Mutating a minibinder against an archaeal SCP2 domain-containing protein

The target, an SCP2 domain-containing protein from a Euryarchaeota archaeon: MSKMFTEEWFHSFCEMINGDKRYNSNGKGWLWDVDFVIRGDENSNAIKPGLNVRARLKLRDGRCEGVELVKREMERRDGYVIEGKASTWEGVIEGRMTIINAILKGDLSVTGNMRKLTEYILAANDLVRIARMVK

The starting binder, 77 residues long: NNNPPLSREEIEEEIEFLEIFEEEIIEEIEKLKEELKKAKGNGGKKKKLKARIKKIKTMLAIVKIREAILKAILAGQ

Predicted complex (target, then binder):
């Protein structure tokens, strides 16, 4: 089993996305990289305060073409960034709150076209479900 | 290489998620409307709250359209 939010974990996540029929369907038409920014905090089991992870998933048309851990860089114009505390991400993945509620309350912040992201909210929900199953 | 269509059970599950999302969005809209009432005399805060409510109402409309489409598909089965 890989530890959550490690590079190995993200590679497994990307592989599982490719094998998931629901995401393969709900994600059709999505053409943009998504950066997941996880900020370590005191309430996290995975990432402690002062540590950050930024994982860029190459999500394309219902598949994940790859993943890259990204150093802190300037915002990209054609990509999406979803950012929040590690404990928030853990809560979403473990089912304690929905991803949309976390976004609405501002616990996860989104950079990108929010209208487009909402059109794919079922695909986003699929990603949360898949993340929960990563070994 | 075609993915099989979603089953009836899968469509029903997606509708349930969308109904939950809809309820959460409506609750947030009502919360922000109350905050807007309390922002009397703070034009900058009122402007930000109005813009946020508008964005969230757009999210609600999108969720409701997707929900209606899935319900129509389910009813045609």
């Amino acid at each position: 089993m890989s530890k959550m939010f490690t590079e190995e974990w993200f590679h497994s996540f990307c592989e599982m996305i490719n094998g998931d029929k629901r995401y393969n369907s709900n994600g059709k038409g999505w053409l943009w990289d998504v950066d997941f920014v996880i900020r370590g905090d005191e309430n996290s089991n995975a990432i402690k305060p002062g540590l950050n992870v930024r994982a860029r998933l190459k999500l394309r048309d219902g598949r994940c073409e790859g993943v890259e851990l990204v150093k802190r860089e300037m915002e990209r114009r054609d990509g999406y960034v979803i950012e929040g505390k590690a404990s928030t991400w853990e809560g979403v993945i473990e089912g304690r709150m929905t991803i949309i509620n976390a976004i609405l309350k501002g616990d996860l912040s989104v950079t990108g076209n929010m209208r487009k992201l909402t059109e794919y909210i079922l695909a986003a929900n699929d990603l949360v479900r898949i993340a929960r199953m990563v070994k | 290489n075609n993915n099989p269509p979603l089953s009836r059970e899968e469509i029903e599950e997606e509708i349930e998620f969308l109904e939950i999302f809809e309820e959460e969005i409506i609750e947030e809209i009502e919360k922000l409307k109350e905050e807007l009432k309390k922002a009397k005399g703070n034009g900058g805060k009122k402007k930000k709250l109005k813009a946020r409510i508008k964005k969230i109402k757009t999210m609600l409309a999108i969720v409701k359209i997707r929900e209606a489409i899935l319900k129509a598909i389910l009813a045609g089965q």

The site is mostly helical. Target Ile100, Leu104, Ile121 and Leu122 offer a hydrophobic surface to two binder helices, while target Lys21 and Arg22 form a basic patch near the binder's N-terminal loop and the start of helix 1. All structures and binding changes here come from computation, and none has been measured.

In helix 2, binder Arg66 rests on target Leu122. How would you describe the impact of p.Arg66Gln on predicted binding? Positive. Gln66 hydrogen-bonds to the backbone of target Thr118 and touches target Glu119, suggesting that a shorter, neutral amide suits this spot. The variant becomes the running best.

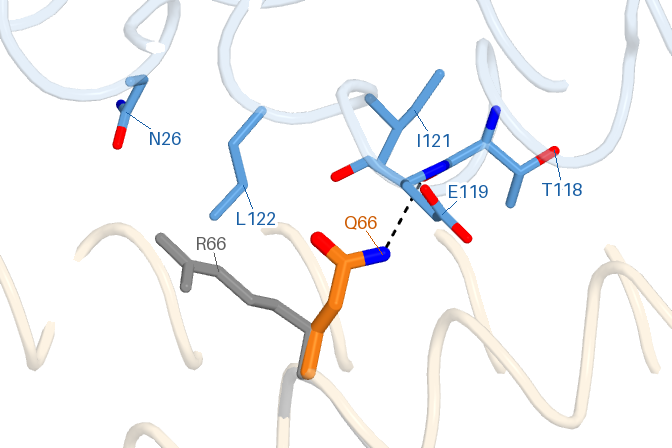
Binder p.Arg66Gln near target Thr118, Glu119 and Leu122, with the old side chain gray, the new one orange and target residues blue. These views use one predicted model apiece and draw its polar contacts as dashes; the discussion ignores those that don't recur across predictions.

Binder Glu28 in helix 1 touches target Leu104; in helix 2, Gln66 bonds to target Thr118 and Leu70 grazes target Leu122. Is complex formation favoured or disfavoured by p.Glu28Tyr, p.Gln66Asn and p.Leu70Ala? Neither, by prediction, so the running best stays. Tyr28 and Asn66 bond to the backbones of target Leu104 and Glu119, respectively. These gains may offset losses elsewhere, including binder Glu14's salt bridge to target Arg22.

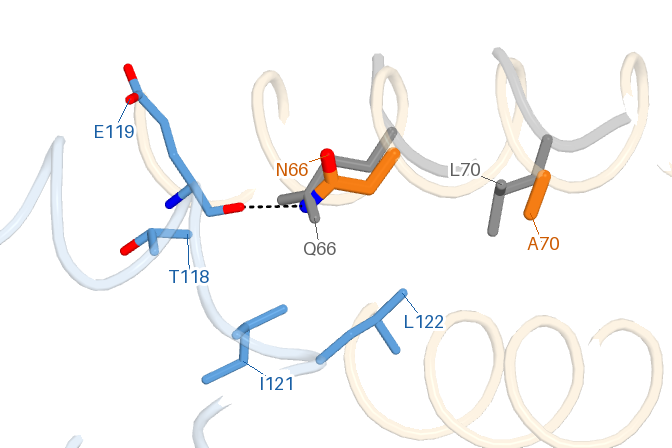
Binder p.Gln66Asn and p.Leu70Ala near target Thr118, Glu119 and Leu122.

In helix 1, binder Glu10 touches target Arg22, Glu13 forms a salt bridge with it, and Phe17 just brushes it. Do p.Glu10Lys, p.Glu13Asp and p.Phe17Arg compromise recognition of the target? Yes, predicted recognition suffers badly. The variant cannot be placed reliably, so its contacts are unknown, though added positive charge may be repelled by the basic patch.

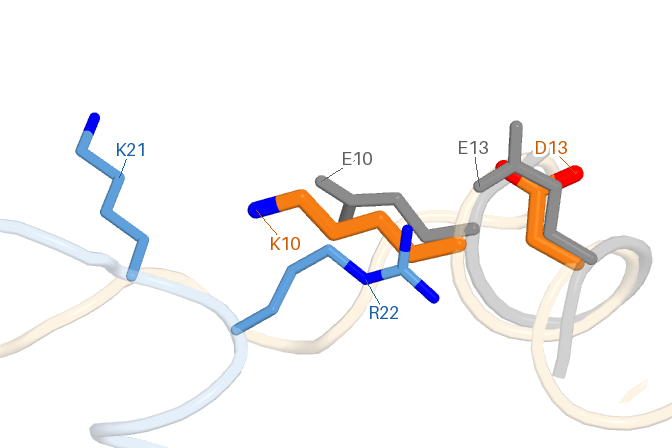
Binder p.Glu10Lys and p.Glu13Asp, overlaid on the earlier design's pose, near target Lys21 and Arg22.

Binder Asn3 in the loop touches target Asn24, Glu14 in helix 1 engages target Arg22, Asn26 and Leu122, and Thr58 in helix 2 skims target Arg115. How does binding shift, if at all, with p.Asn3Phe, p.Glu14Asn and p.Thr58Val? It is predicted to shift upward, and all three join the running best. Phe3 lies across target Gly19, Asp20, Lys21 and Asn24, and binder Pro5 and Leu6 gain contacts nearby. Val58 meets target Arg115, while Asn14 keeps only target Leu122. A better-seated loop may help, but no single mutation can take the credit.

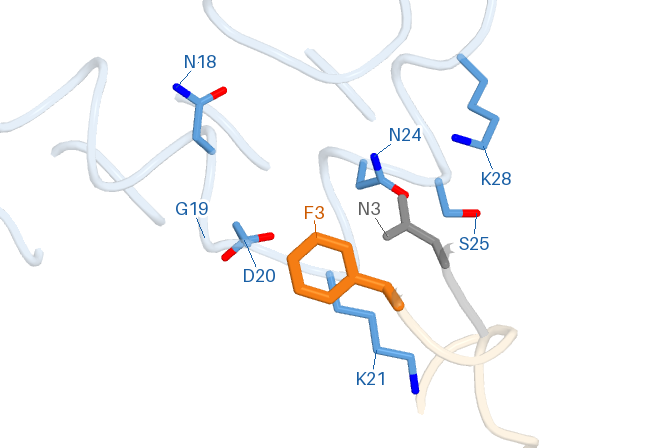
Binder p.Asn3Phe near target Gly19, Asp20, Lys21 and Asn24.

Besides those Phe3 contacts, binder Glu24 in helix 1 hydrogen-bonds to target Thr98, and Glu28 now pairs with target Lys105. Do p.Phe3Asp, p.Glu24Trp and p.Glu28Ile improve complementarity? No, modelled binding worsens greatly. Asp3 forms a salt bridge with target Lys28, Trp24 meets target Ile100 and Asn101, and Ile28 touches target Leu104. These apparently cannot replace the lost ring contacts and polar bonds.

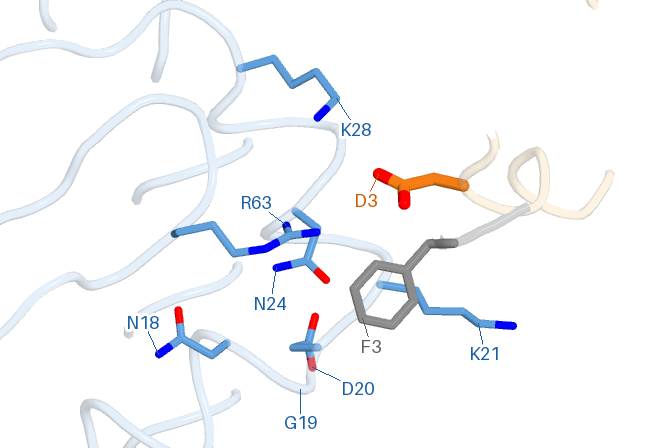
Binder p.Phe3Asp near target Asp20, Lys21, Asn24 and Lys28.

Binder Asn2 in the loop has no lasting partner, Glu10 now forms a salt bridge with target Lys21, and Phe17 grazes target Leu122 and Asn125. Is a variant with p.Asn2Arg, p.Glu10Asp and p.Phe17Thr likely to gain or lose affinity? Neither; predicted affinity roughly holds, and the running best stays. Arg2 remains free, Thr17 settles against target Leu122 and Asn125, and Asp10 keeps the bridge, which may be why the shorter acid is tolerated.

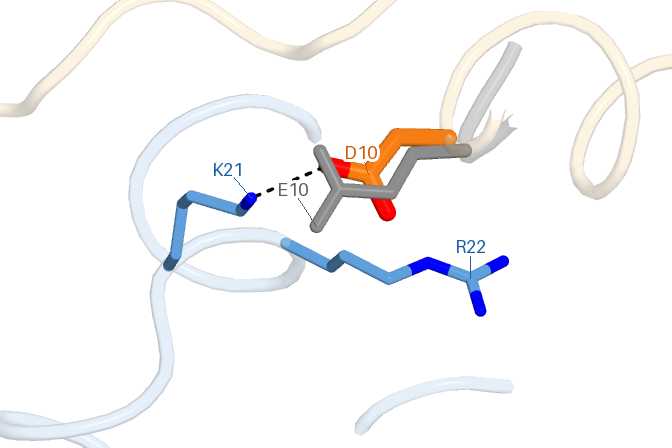
Binder p.Glu10Asp near target Lys21 and Arg22.

In helix 1, binder Phe21 sits among target Thr98, Ile100, Ile121 and Asn125, Ile25 meets target Ile100 and Leu104, and Glu10 pairs with target Lys21. What is the impact of p.Glu10Asp, p.Phe21Tyr and p.Ile25Leu on computed binding? Negative. Tyr21 and Leu25 keep the old partners, and Tyr21 adds a hydrogen bond to target Asn125. However, Asp10 lacks the salt bridge this time and binder Phe3 shifts, so the cause is hard to assign.

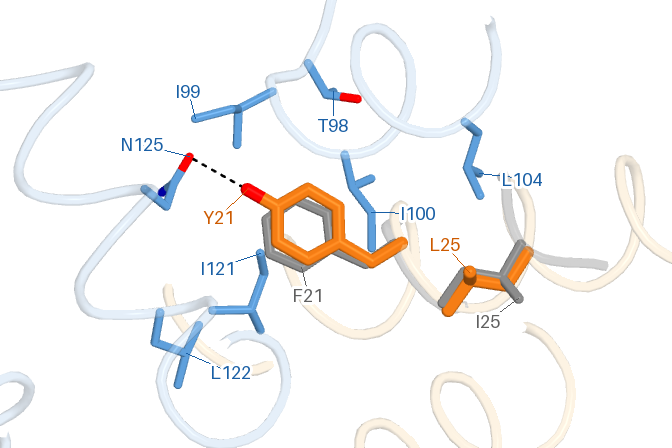
Binder p.Phe21Tyr and p.Ile25Leu near target Ile100, Leu104, Ile121 and Asn125.

Binder Glu10 and Glu13 pair with target Lys21 and Arg22, while Leu70 hardly reaches target Leu122. Do p.Glu10Gln, p.Glu13Met and p.Leu70Lys favour or disfavour the complex? They are predicted to disfavour it. Gln10 and Met13 still touch target Arg22, and Lys70 stays peripheral. The salt bridges are gone, which suggests that charge matters at the basic patch.

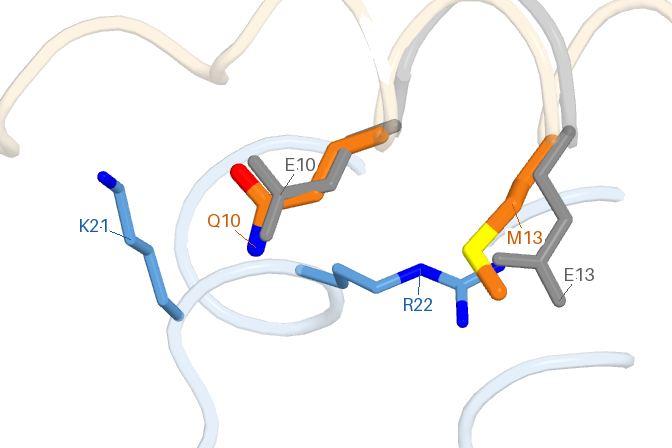
Binder p.Glu10Gln and p.Glu13Met near target Lys21 and Arg22.

Binder Leu18 in helix 1 leans on target Leu122, Glu24 bonds to target Thr98, and Ile56 in helix 2 covers target Leu104. Is recognition compromised by p.Leu18Arg, p.Glu24Ser and p.Ile56Pro? Yes, severely, in the prediction. The binder shifts, Arg18 bonds to the backbone of target Thr118 and Glu119, and Ser24 and Pro56 make only glancing contact. Proline may disrupt helix 2, and arginine is probably a poor substitute on a hydrophobic surface.

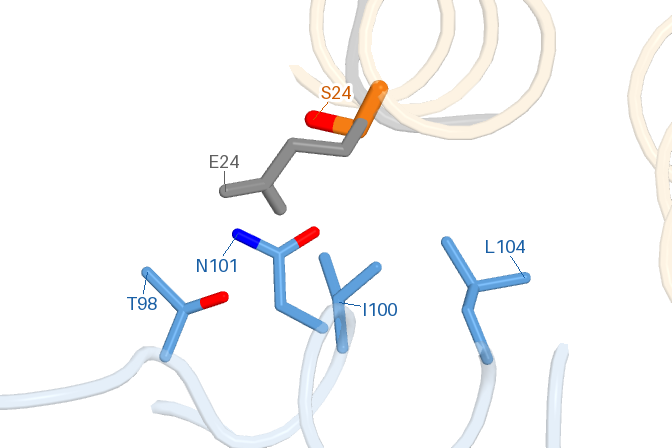
Binder p.Glu24Ser near target Thr98, Ile100, Asn101 and Leu104.

The ring of binder Phe21 spans target Thr98, Ile100, Ile121 and Asn125. Which way does binding shift, if at all, with p.Phe21Asp alone? Predicted binding shifts downward. Asp21 touches target Ile100 and bonds to target Asn125 but loses the other partners. Placing a small, charged group beside hydrophobic side chains probably costs more than the bond returns.

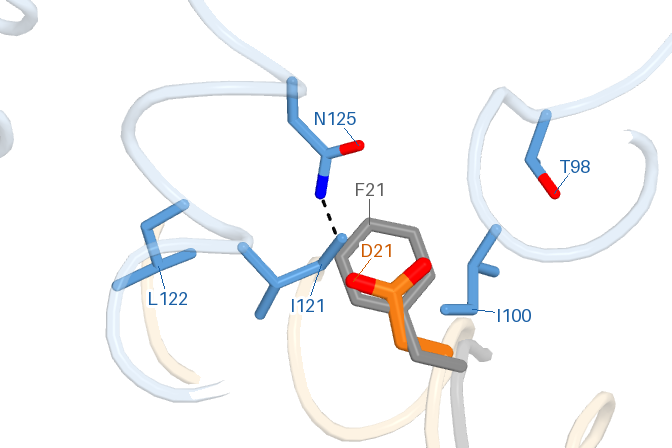
Binder p.Phe21Asp near target Thr98, Ile100, Ile121 and Asn125.

Binder Phe17 only brushes target Leu122 and Asn125. Does p.Phe17Thr improve the fit at the interface? No, modelled binding is about the same, and the mutation is not kept. Thr17 rests against target Leu122, so the large ring appears dispensable here.

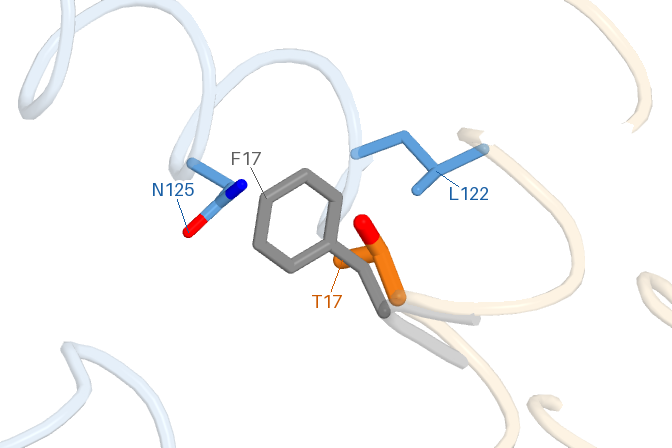
Binder p.Phe17Thr near target Leu122 and Asn125.

Binder Lys31 in helix 1 lies close to another positive charge, target Lys105. Should p.Lys31Leu gain or lose affinity? Neither; affinity is expected to hold, and the running best stays. Leu31 removes the like-charge pairing but finds no stable contact. The repulsion may be weak because flexible lysines can move apart.

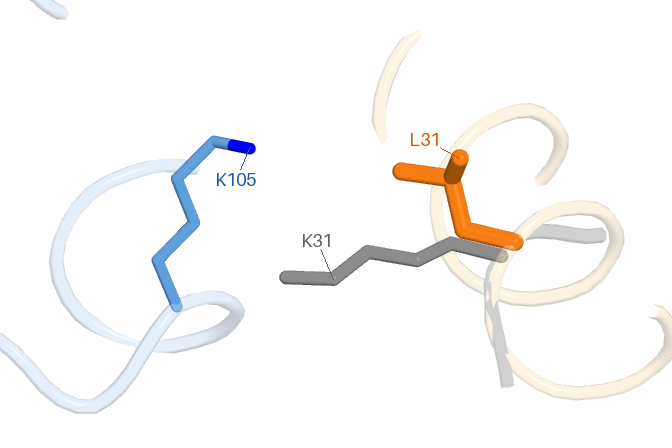
Binder p.Lys31Leu near target Lys105.

Binder Phe21 reaches target Thr98 as well as target Ile100, Ile121 and Asn125. How would you describe the effect of p.Phe21Met on binding? Negative, by prediction. Met21 loses target Thr98 while keeping the rest. Hydrophobicity alone seems insufficient, and a flexible chain may fill this space less well than a ring.

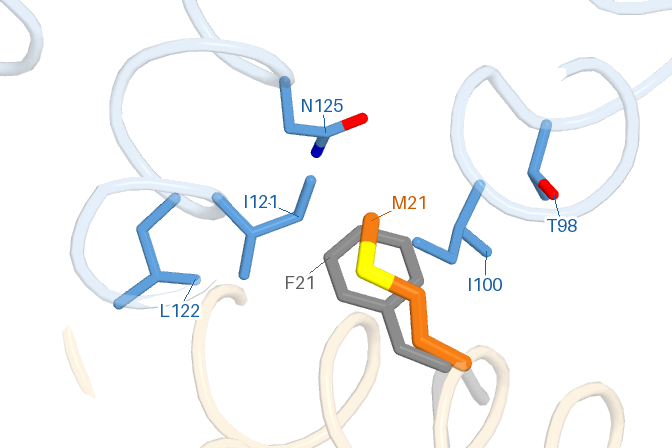
Binder p.Phe21Met near target Thr98, Ile100, Ile121 and Asn125.

Binder Ser7 in the loop skims target Lys21, Asn14 touches target Leu122, and Phe17 grazes target Leu122 and Asn125. Is complex formation favoured by p.Ser7Tyr, p.Asn14Leu and p.Phe17Asn, or disfavoured? Strongly disfavoured, as computed. Tyr7 and Asn17 hold no lasting contact, and Leu14 only just reaches target Arg22 and Leu122. Losing binder Asn14 may matter, though this trial cannot separate the mutations.

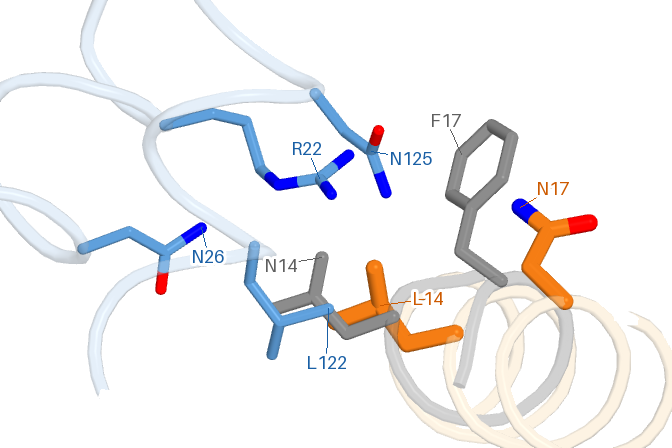
Binder p.Asn14Leu and p.Phe17Asn near target Arg22, Asn26, Leu122 and Asn125.

Binder Phe21 fills the space between target Thr98, Ile100, Ile121 and Asn125. Does p.Phe21Ile compromise recognition? No, predicted recognition is essentially unaffected, and the running best keeps phenylalanine. Ile21 retains target Thr98, Ile100 and Ile121, suggesting that a fully nonpolar side chain reaching these is enough. Binder Phe3 loses target Gly19, Asp20 and Lys21 here, as it does in many poorer variants, so that loss alone cannot explain their outcomes.

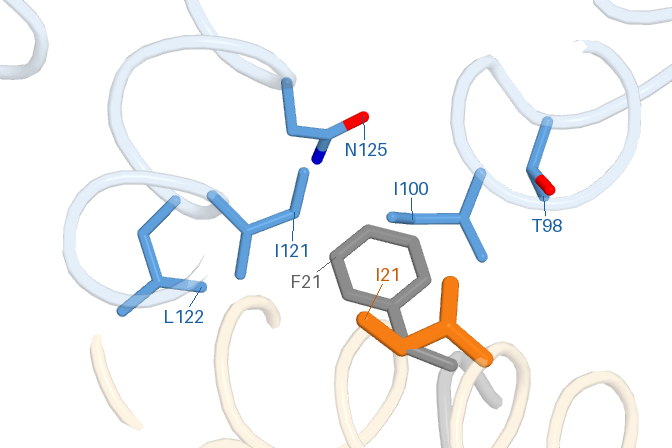
Binder p.Phe21Ile near target Thr98, Ile100, Ile121 and Asn125.

Binder Leu18 meets target Leu122, Ile25 meets target Ile100 and Leu104, and Glu28 engages target Leu104 and Lys105. Does binding shift with p.Leu18Ala, p.Ile25Val and p.Glu28Asp? It is predicted to shift far downward. Ala18 and Val25 scarcely reach the target, and Asp28 touches target Leu104 without the salt bridge. Shortening all three probably leaves the hydrophobic surface poorly covered.

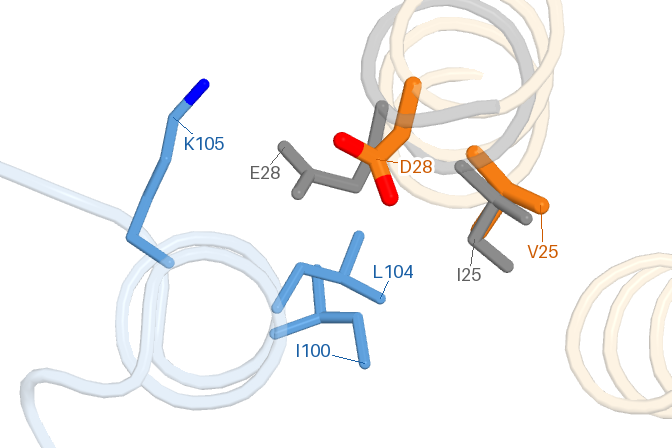
Binder p.Glu28Asp and p.Ile25Val near target Ile100, Leu104 and Lys105.

Binder Glu13 pairs with target Arg22, Leu18 rests on target Leu122, and Gln66 bonds to the backbone of target Thr118. Is complementarity improved by p.Glu13Phe, p.Leu18Phe and p.Gln66His? No, computed binding is much worse. Phe13 touches target Arg22, Phe18 touches target Ile121 and Leu122, and His66 touches target Glu119. The salt bridge and hydrogen bond disappear, and added bulk apparently does not compensate.

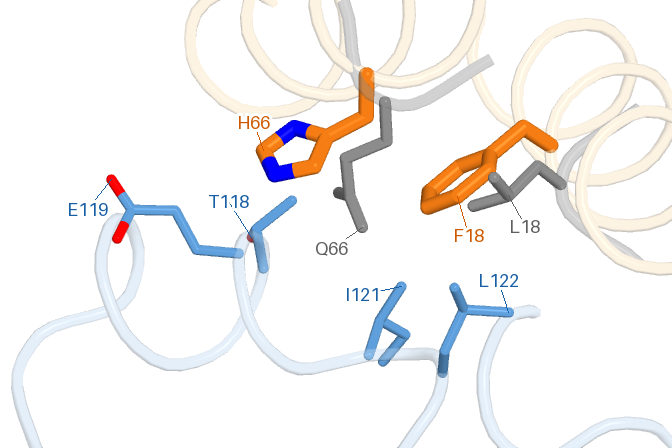
Binder p.Gln66His and p.Leu18Phe near target Thr118, Glu119, Ile121 and Leu122.

Binder Asn14 lies against target Leu122. Is the p.Asn14Ile variant likely to gain or lose affinity? It is predicted to lose a great deal. Ile14 still touches target Leu122, and although binder Phe3 slips again, the contacts do not explain so large a drop. A polar side chain may be better suited near target Arg22 and Asn26.

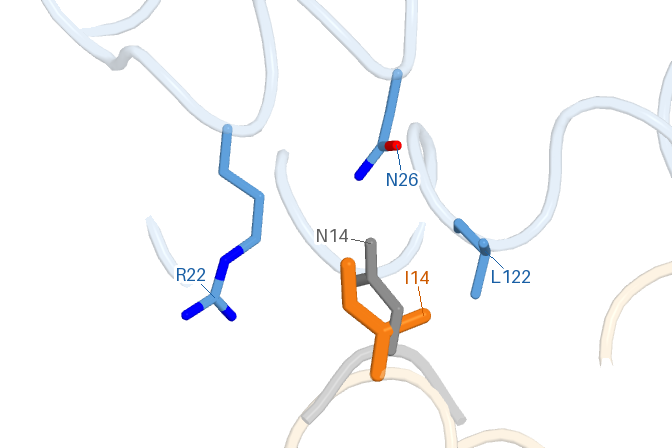
Binder p.Asn14Ile near target Arg22, Asn26 and Leu122.

The best design overall carries p.Asn3Phe, p.Glu14Asn, p.Thr58Val and p.Arg66Gln, has a confidently modelled interface, and is predicted to bind better than the start: NNFPPLSREEIEENIEFLEIFEEEIIEEIEKLKEELKKAKGNGGKKKKLKARIKKIKVMLAIVKIQEAILKAILAGQ

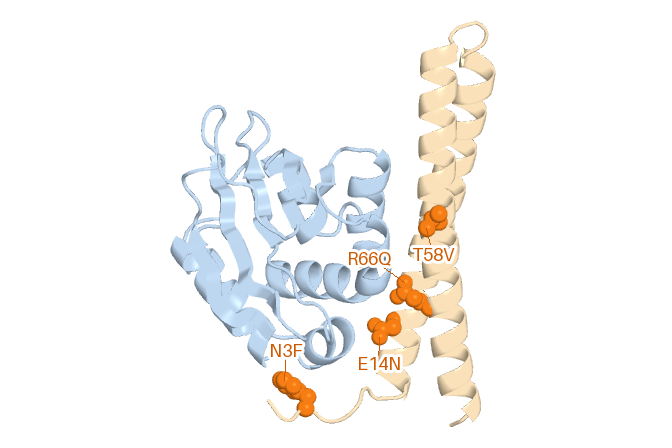
The final complex, with the target pale blue, the binder pale orange and side chains that differ from the start as orange spheres.

The predictions favour a binder that covers target Ile100, Leu104, Ile121 and Leu122 with substantial nonpolar side chains, here binder Leu18, Phe21, Ile25, Ile56 and Met59. Binder position 21 accepts phenylalanine or isoleucine, while methionine and aspartate fare worse. Around this core, they favour acids at binder positions 10 and 13 facing target Lys21 and Arg22, asparagine at binder position 14, and an amide at binder position 66 that bonds to the target backbone. Gln66 is the only gain shown in isolation; binder Phe3, Asn14 and Val58 help as a set.

Binder positions 17 and 31 tolerate threonine and leucine, respectively, without benefit. The predictions argue against isoleucine at binder position 14 and, on the evidence of combined mutations, against removing the acids at the basic patch, shrinking the core side chains, trading polar bonds for bulk, or putting proline in helix 2.